Student: The target is YJM-GNAT from Saccharomyces cerevisiae: MIKQITNVTSEELVAILDIWLQANIDAHHFIPKEYWERNYEFVRSTLPKATLFTYCVGNEIVGFLGLMGSYIAGIFVKKQWRSCGIGRKLINTVKAEKMRLSLSVYDKNERAISFYLSEGFTLKEKKIESETNEIESILFWASNR

The starting minibinder is: VEGETELERKERAFKPRFRKRMAELEYLLKRAPKGSELYKKLEREYAEALKKFFKMFFKGGSKQ

In silico complex, binder last:
């Protein structure tokens, strides 16, 4: 079940943060897990400033999407729930609310790029992100409506 | 800092700048007339600042 959270509870926020933390540890083996762990409180304080959509199975939050206007900040799903269509269901929820969506993903993240292309996003440009000096792919989606 | 990666250095420089910028924008947004052109401008600046945060800490986070 998908919910848009307007006033995240402390319990919901902890569940979301645990998904964020574990997903980054898993995806970024070349970065010590302590880097993500020491930024936990910074992310905790800032994440509620975005619009949050959660996917729940029973009483458990198993994935979420962060949205700022038409920009998708990220989509994260618990490891055991990946490849079950949860990411697609989360994206479809925001597609229903928006005429356009955009996002940025590192060019090296082939799995994420493949996912977004399969969801009807198109590559608009690649550029070097000034903060990280990494190549980023800018992806765009527009509604048929 | 000795032994610090480039990413760690950027993170350390980013945090105080981001906290200051967000505090400034939140203060101004509370006081700007809703619906005004100033309010709309501040909302765009707020979104752009937040986008930098997500690019720094979400690293293109999608399902794996």
């Amino acid at each position: 079940m998908i919910k848009q959270i307007t006033n995240v509870t402390s319990e919901e926020l902890v569940a979301i943060l645990d998904i964020w933390l574990q997903a980054n540890i898993d995806a970024h083996h070349f970065i010590p897990k302590e880097y993500w762990e020491r930024n936990y409180e910074f992310v905790r304080s800032t994440l509620p400033k975005a619009t949050l959509f959660t996917y729940c199975v029973g009483n458990e939050i198993v994935g979420f999407l962060g949205l700022m206007g038409s920009y998708i900040a990220g989509i994260f799903v618990k490891k055991q729930w990946r490849s079950c269509g949860i990411g697609r269901k989360l994206i479809n929820t925001v597609k229903a609310e928006k005429m356009r969506l955009s996002l940025s993903v590192y060019d090296k993240n082939e799995r994420a790029i493949s996912f977004y292309l399969s969801e009807g996003f198109t590559l608009k440009e690649k550029k070097i992100e000034s903060e990280t000096n990494e190549i980023e792919s800018i992806l765009f989606w527009a509604s048929n409506r | 800092v000795e032994g610090e990666t480039e990413l760690e250095r950027k993170e350390r420089a980013f945090k105080p700048r981001f906290r200051k910028r967000m505090a400034e924008l939140e203060y101004l947004l509370k006081r700007a007339p809703k619906g005004s052109e100033l309010y709309k401008k501040l909302e765009r600046e707020y979104a752009e600042a937040l986008k930098k945060f997500f690019k720094m800490f979400f690293k293109g986070g999608s399902k794996q």

All structures and outcomes here are computed, not measured in experiments.

Does L7A, L50Q, M56E and Q64K together leave the binder better or worse off?

Tutor: Far worse, by prediction, with no reliable placement on the target. Binder L7 originally rests on target Y35, and L50 on target K49 and M68, so shrinking one and making the other polar plausibly costs hydrophobic contact. The four effects cannot be separated, and the start remains the incumbent.

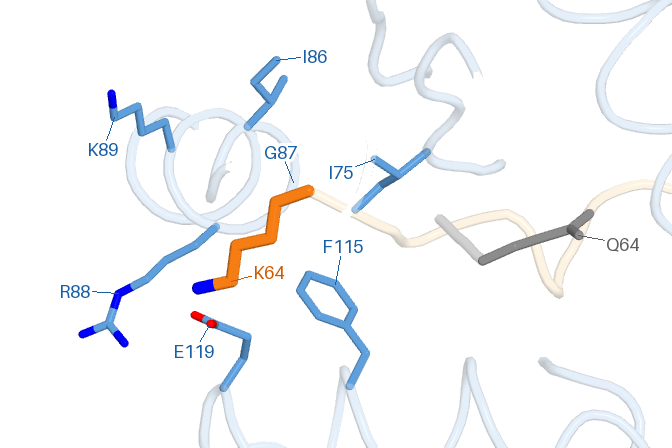
Q64K overlaid on the earlier pose near target G87 and F115, with the old side chain gray, the new one orange and target residues blue. Only one of the repeated predictions is pictured each time, with dashes for its possible hydrogen bonds; a bond that most other predictions lack is treated as absent in the text.

Student: Is the K15Y mutant a stronger or weaker binder than the incumbent?

Tutor: Weaker, in the prediction. In the binder's first helix, K15 lies against target F42 and hydrogen-bonds to target N39. Tyrosine keeps the F42 contact but loses the bond, suggesting that a flexible donor suits this spot better than a ring.

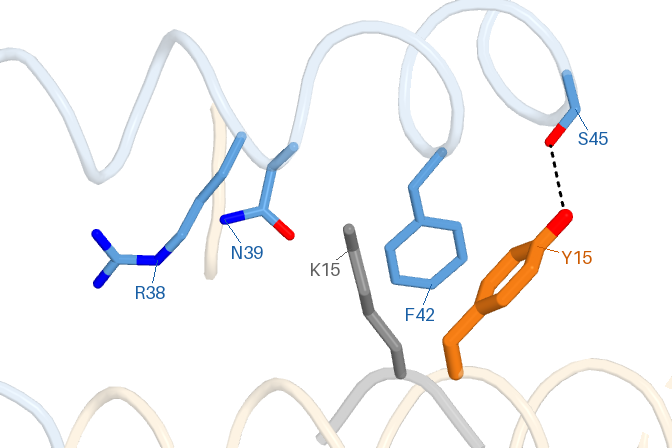
K15Y beside target N39 and F42.

Student: Is the interaction likely to be reinforced by F18V, E26W, K59I and S62I?

Tutor: No, likely badly undermined, and no trustworthy complex emerges. Valine has less reach than F18, which covers target F42 and T46, and tryptophan cannot replace E26's salt bridge to target K49. The branched residues in the binder's tail may also contribute.

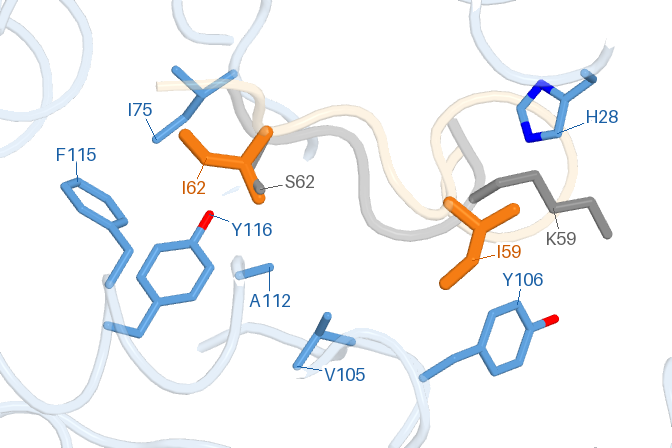
K59I and S62I near target H28, I75 and Y106.

Student: Does combining F14Y, F18Y, A47R and Q64Y make a better binder?

Tutor: No, a poorer one is predicted. Both first-helix tyrosines still meet target F42, but position 18 loses target T46, and R47 finds no lasting partner. Y64 trades target A27, R82 and R111 for G87 and F115. Any of these could be responsible.

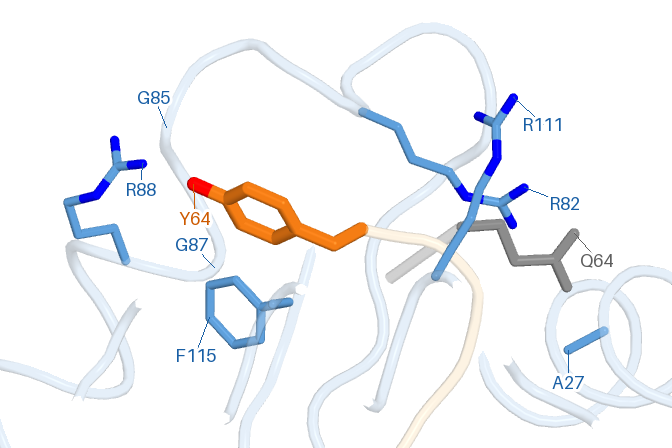
Q64Y among target R82, G87, R111 and F115.

Student: What's the likely effect of E8N, F18Q, F53M and K55P?

Tutor: Likely a large loss in binding, with the binder's position left uncertain. The mutations remove salt bridges from E8 to target R38 and from K55 to target E136, along with rings that cover target F42. Proline may also distort the second helix.

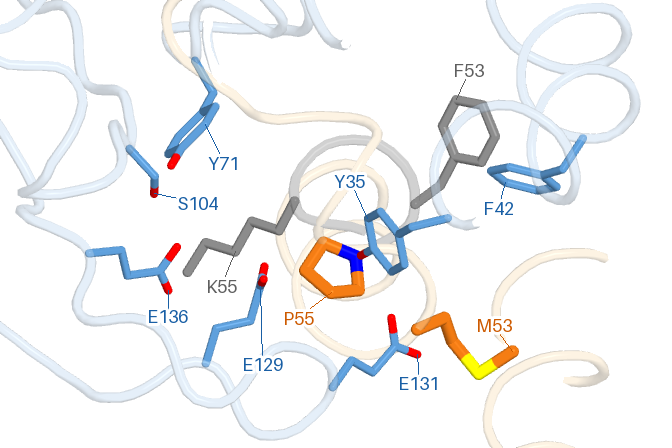
K55P and F53M with target F42, E129 and E136.

Student: Could L7Y, F53T, K59V and K63Q weaken the interaction?

Tutor: Yes, they likely weaken it severely, leaving no dependable pose. F53 spans target F42, V43 and T46, which a small, polar threonine could hardly do. That is one candidate cause, since the residues touching target Y35, Y106 and F115 change too.

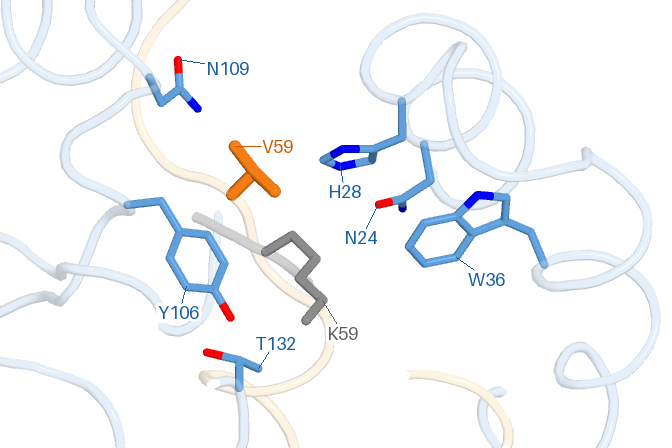
K59V overlaid on the earlier pose near target H28 and Y106.

Student: Tell me whether K59A leaves binding better or worse.

Tutor: Better, by prediction, so this becomes the incumbent. The lysine, just past the second helix, leans on target Y106, whereas alanine touches target H28. Binder F58 gains target G74, and S62 changes how it bonds to target I75. Removing a long, charged side chain may let the tail settle more comfortably.

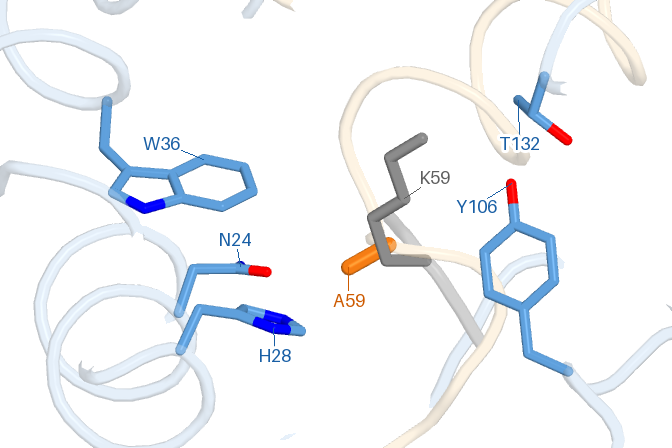
K59A between target H28 and Y106.

Student: Is the mutant with E11V, F14M, L50K and F58V stronger or weaker?

Tutor: Much weaker, as modelled, and it cannot be placed with confidence. F58 fills a hydrophobic pocket lined by target W20, L47, F64, A73 and F76, where valine would probably leave a gap. E11V also removes the group that bonds to target R38 and N39, so the cause may be shared.

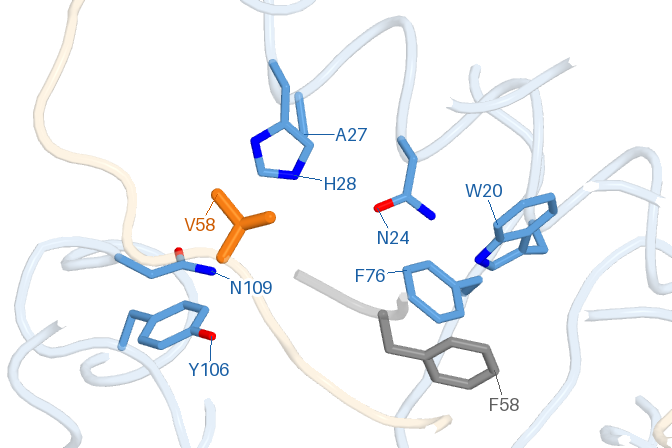
F58V overlaid on the earlier pose near target W20 and F76.

Student: Is M56A likely to reinforce the interaction?

Tutor: No, it likely undermines it. M56, in the second helix, only grazes target Y35. Alanine touches target E131 and makes a backbone hydrogen bond to Y35, but binder K55 loses target Y106 and E129, and K10 shifts from target T132 to E131. The methionine's bulk may help position its neighbours.

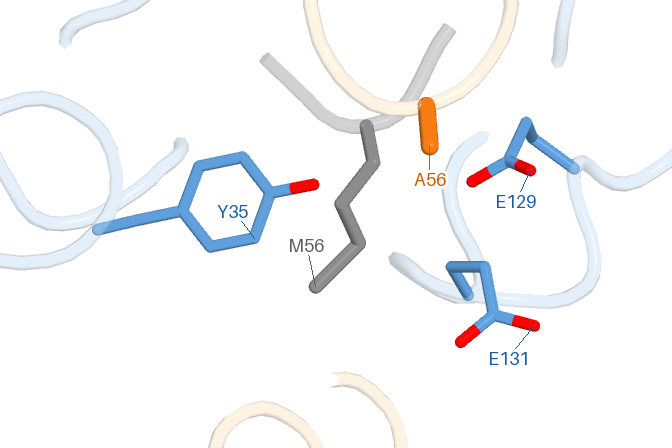
M56A near target Y35, E129 and E131.

Student: Is the version with E26N, F53L, F57Y and Q64Y a better binder?

Tutor: No, it is predicted to be far poorer, with no convincing arrangement. The salt bridge to target K49 is given up, and both rings facing target F42 and V43 are altered. Leucine offers less surface and tyrosine adds a hydroxyl, either of which could disturb that patch.

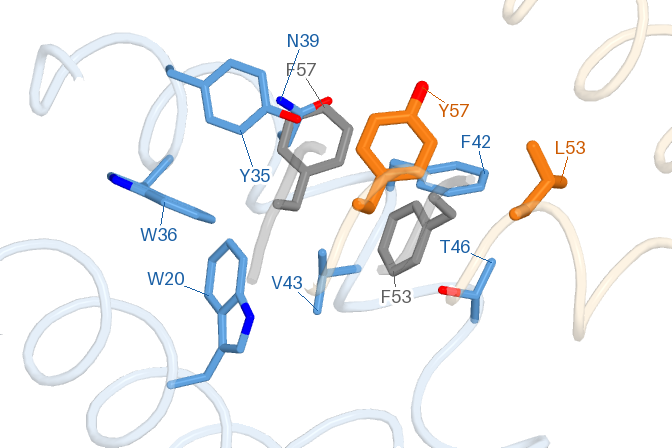
F57Y and F53L near target W20, F42 and V43.

Student: What should I expect from E11Q, F57Y, F58Y and K63I?

Tutor: Likely a large loss in binding. Q11 lacks the salt bridge to target R38, and Y57 loses target V43. Of its pocket contacts, Y58 keeps only target F76, while I63 loses the backbone bonds to target I75 and V77. The pocket may tolerate a hydroxyl poorly, though this mutant doesn't isolate that.

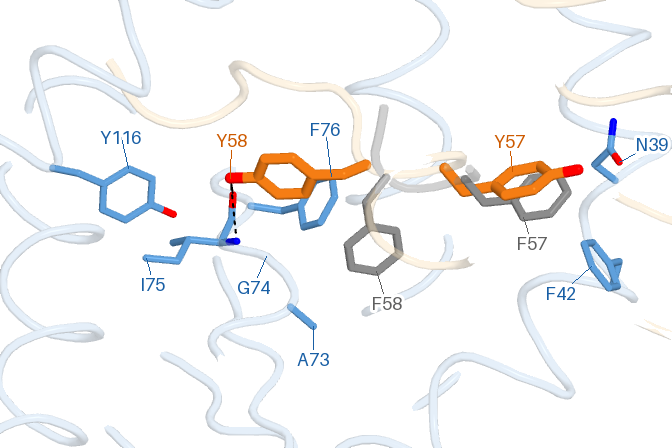
F58Y and F57Y with target F42, A73 and F76.

Student: Might E11R, F14L, F18M and G61R weaken the interaction?

Tutor: Yes, likely by a lot. The first helix shifts: position 11 leaves target R38 for Y106, position 14 leaves target F42 for E131, and binder E8 loses its salt bridge. Repulsion between R11 and target R38 is a plausible contributor. R61's new hydrogen bond to target N24 doesn't compensate.

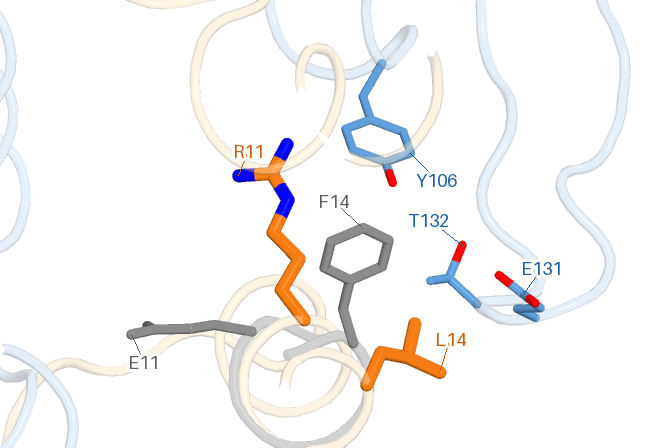
E11R and F14L near target Y106, E131 and T132, with the old binder overlaid on the new pose.

Student: Do L50P, K51E, F53L and M56L leave binding better or worse?

Tutor: Far worse, by prediction, and the binding mode is unresolved. All lie in the second helix. Proline could break it where L50 meets target K49 and M68, while the other mutations alter contacts with target Y71 and F42.

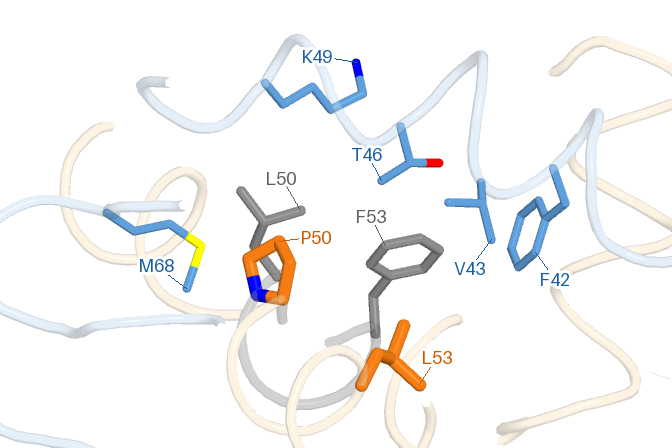
F53L and L50P overlaid on the earlier pose near target F42, K49 and M68.

Student: Is K63N stronger or weaker than the incumbent?

Tutor: Neither; it is predicted to be about on par, so the incumbent stays. Asparagine removes a positive charge near target R82 and hydrogen-bonds to the backbone of target A23. The tail's backbone bonds to target I75 and V77 persist, and may matter more than the side chain.

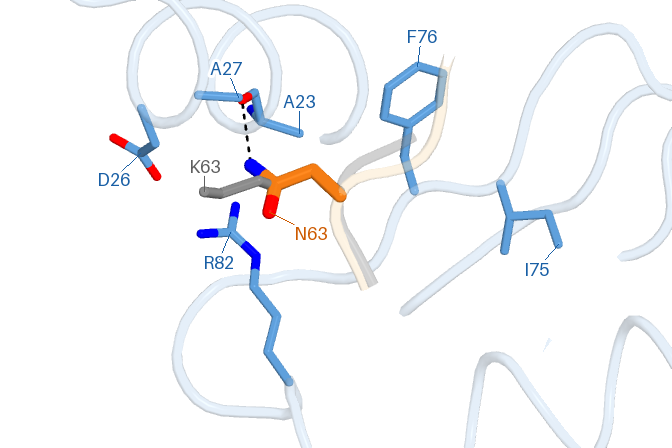
K63N among target A23, I75, F76 and R82.

Student: Are L7E, A59P, S62F and K63N likely to reinforce the interaction?

Tutor: No, they likely undermine it greatly, and no credible pose results. K63N is neutral alone, which points toward the others. E7 brings charge to the spot facing target I31 and Y35, proline restricts the tail, and F62 lacks the hydroxyl that bonds to target I75 and Y116.

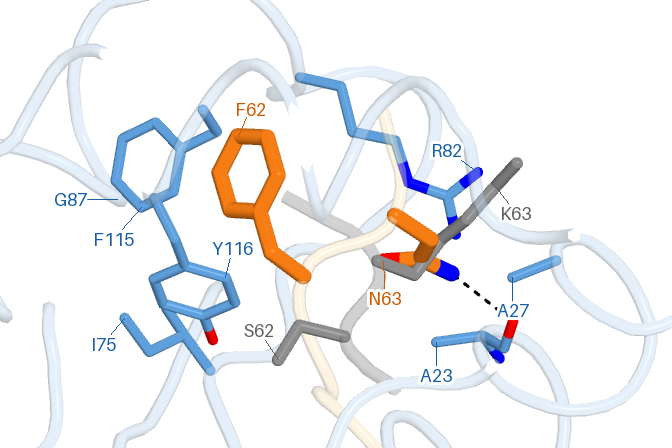
K63N and S62F near target I75, R82 and Y116.

Student: Do A47F, A49L, G60R and K63N give a better binder?

Tutor: Yes, the prediction favors it, and all four carry forward. F47 reaches target M68 and Y71, where alanine hardly touched M68. R60 gives up glycine's backbone bond to target Y106, but lies against H28 and Y106 and forms a salt bridge with target E134. N63 bonds to target R82, and L49 has no stable contact. F47 and R60 are plausible contributors, though neither is tested alone.

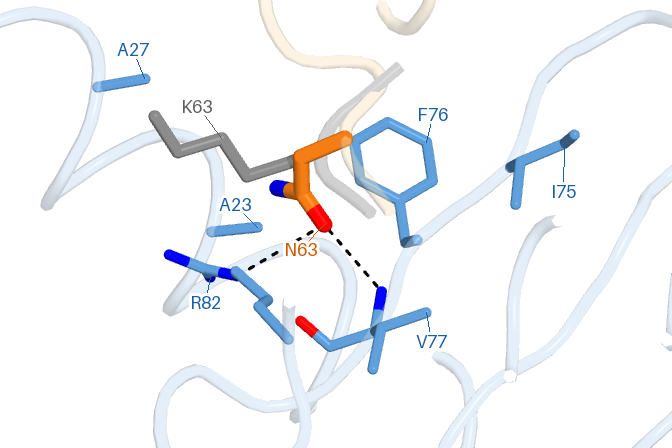
K63N beside target I75, V77 and R82.

Student: What is K51A likely to do?

Tutor: It likely costs binding. Both side chains touch target Y71 from the second helix, though lysine's long stem probably covers the ring better. Binder K55 also loses target E129, and N63 its bond to target R82, so the local contacts explain this only partly.

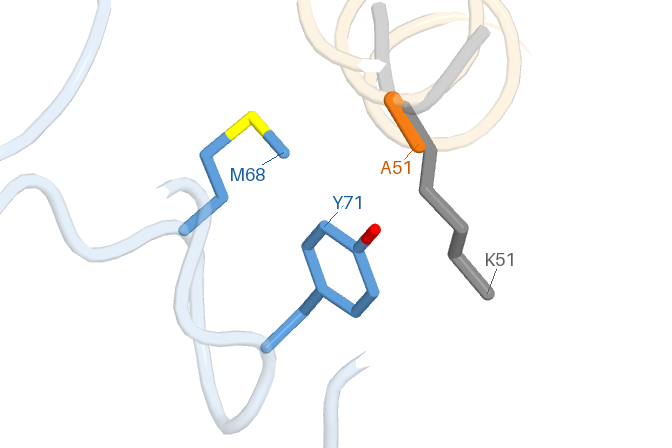
K51A beside target M68 and Y71.

Student: Could E11A, K52W, F53Y and F58W weaken the interaction?

Tutor: Yes, a drastic weakening is expected, with no well-defined complex. E11 and K52 can no longer form salt bridges with target R38 and E131. Tryptophan may also be too large for the pocket around target W20 and F64.

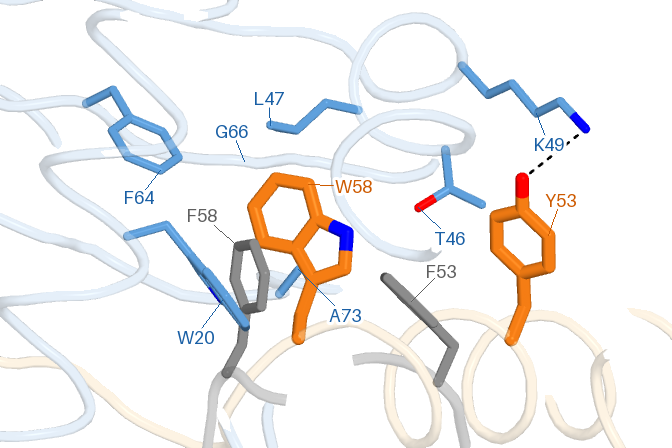
F58W and F53Y near target W20, T46 and F64.

Student: Do E2P, E43K, Y46R and M56F leave binding better or worse?

Tutor: Better, by prediction, making this the incumbent. F56 rests on target E131 and T132, which methionine only skims. P2 and K43 make no consistent contact, and R46 sits near the like-charged target K49. Useful bulk at 56 would fit the loss with M56A, but F56's share isn't isolated.

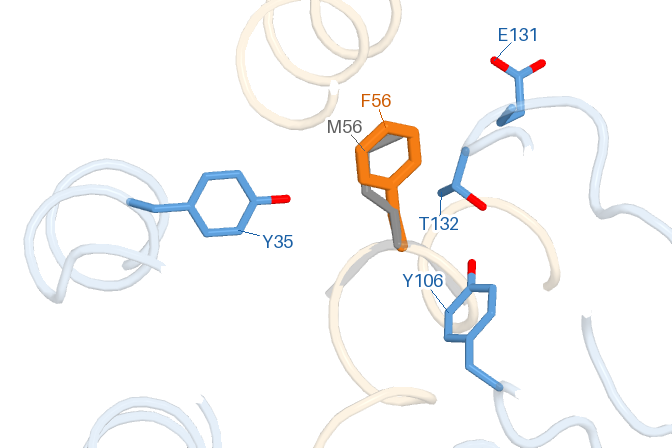
M56F near target Y106, E131 and T132.

Student: Which design is best overall?

Tutor: That last one, predicted to bind far better than the start, with a confidently modelled interface. It carries E2P, E43K, Y46R, A47F, A49L, M56F, K59A, G60R and K63N.

Its sequence is: VPGETELERKERAFKPRFRKRMAELEYLLKRAPKGSELYKKLKRERFELLKKFFKFFFARGSNQ

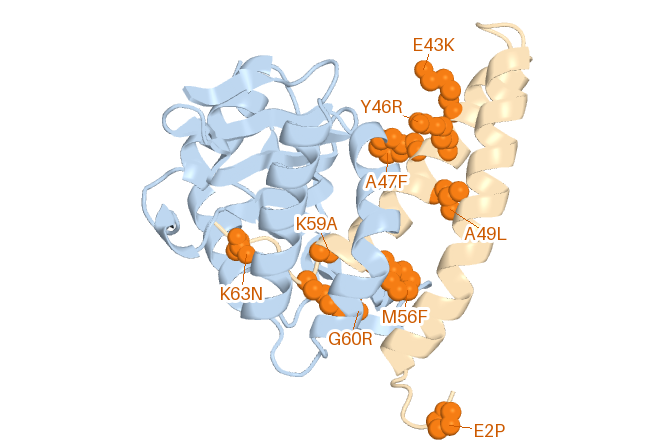
The final complex, with the target pale blue, the binder pale orange and side chains that differ from the start as orange spheres.

Student: What does this target want from a binder?

Tutor: The predictions favor a hydrophobic core rich in phenylalanine. Binder F14, F18, F53 and F57 surround target F42, while F54 and F58 cover target L47 and A73, with F58 reaching W20 and F76. Around that core, they favor acids at 8 and 11 for target R38 and at 26 for target K49, and lysines at 52 and 55 for target E131 and E136.

Single mutations support lysine at 15 and 51, more bulk than alanine at 56, and a small residue at 59. Position 63 accepts lysine or asparagine, keeping its backbone paired with target I75. F47, F56 and R60 appear helpful, but only within combinations.

The predictions disfavor resizing the core rings or adding hydroxyls to them, removing salt bridges, and putting proline into the second helix, though those warnings all rest on mutants with several changes at once.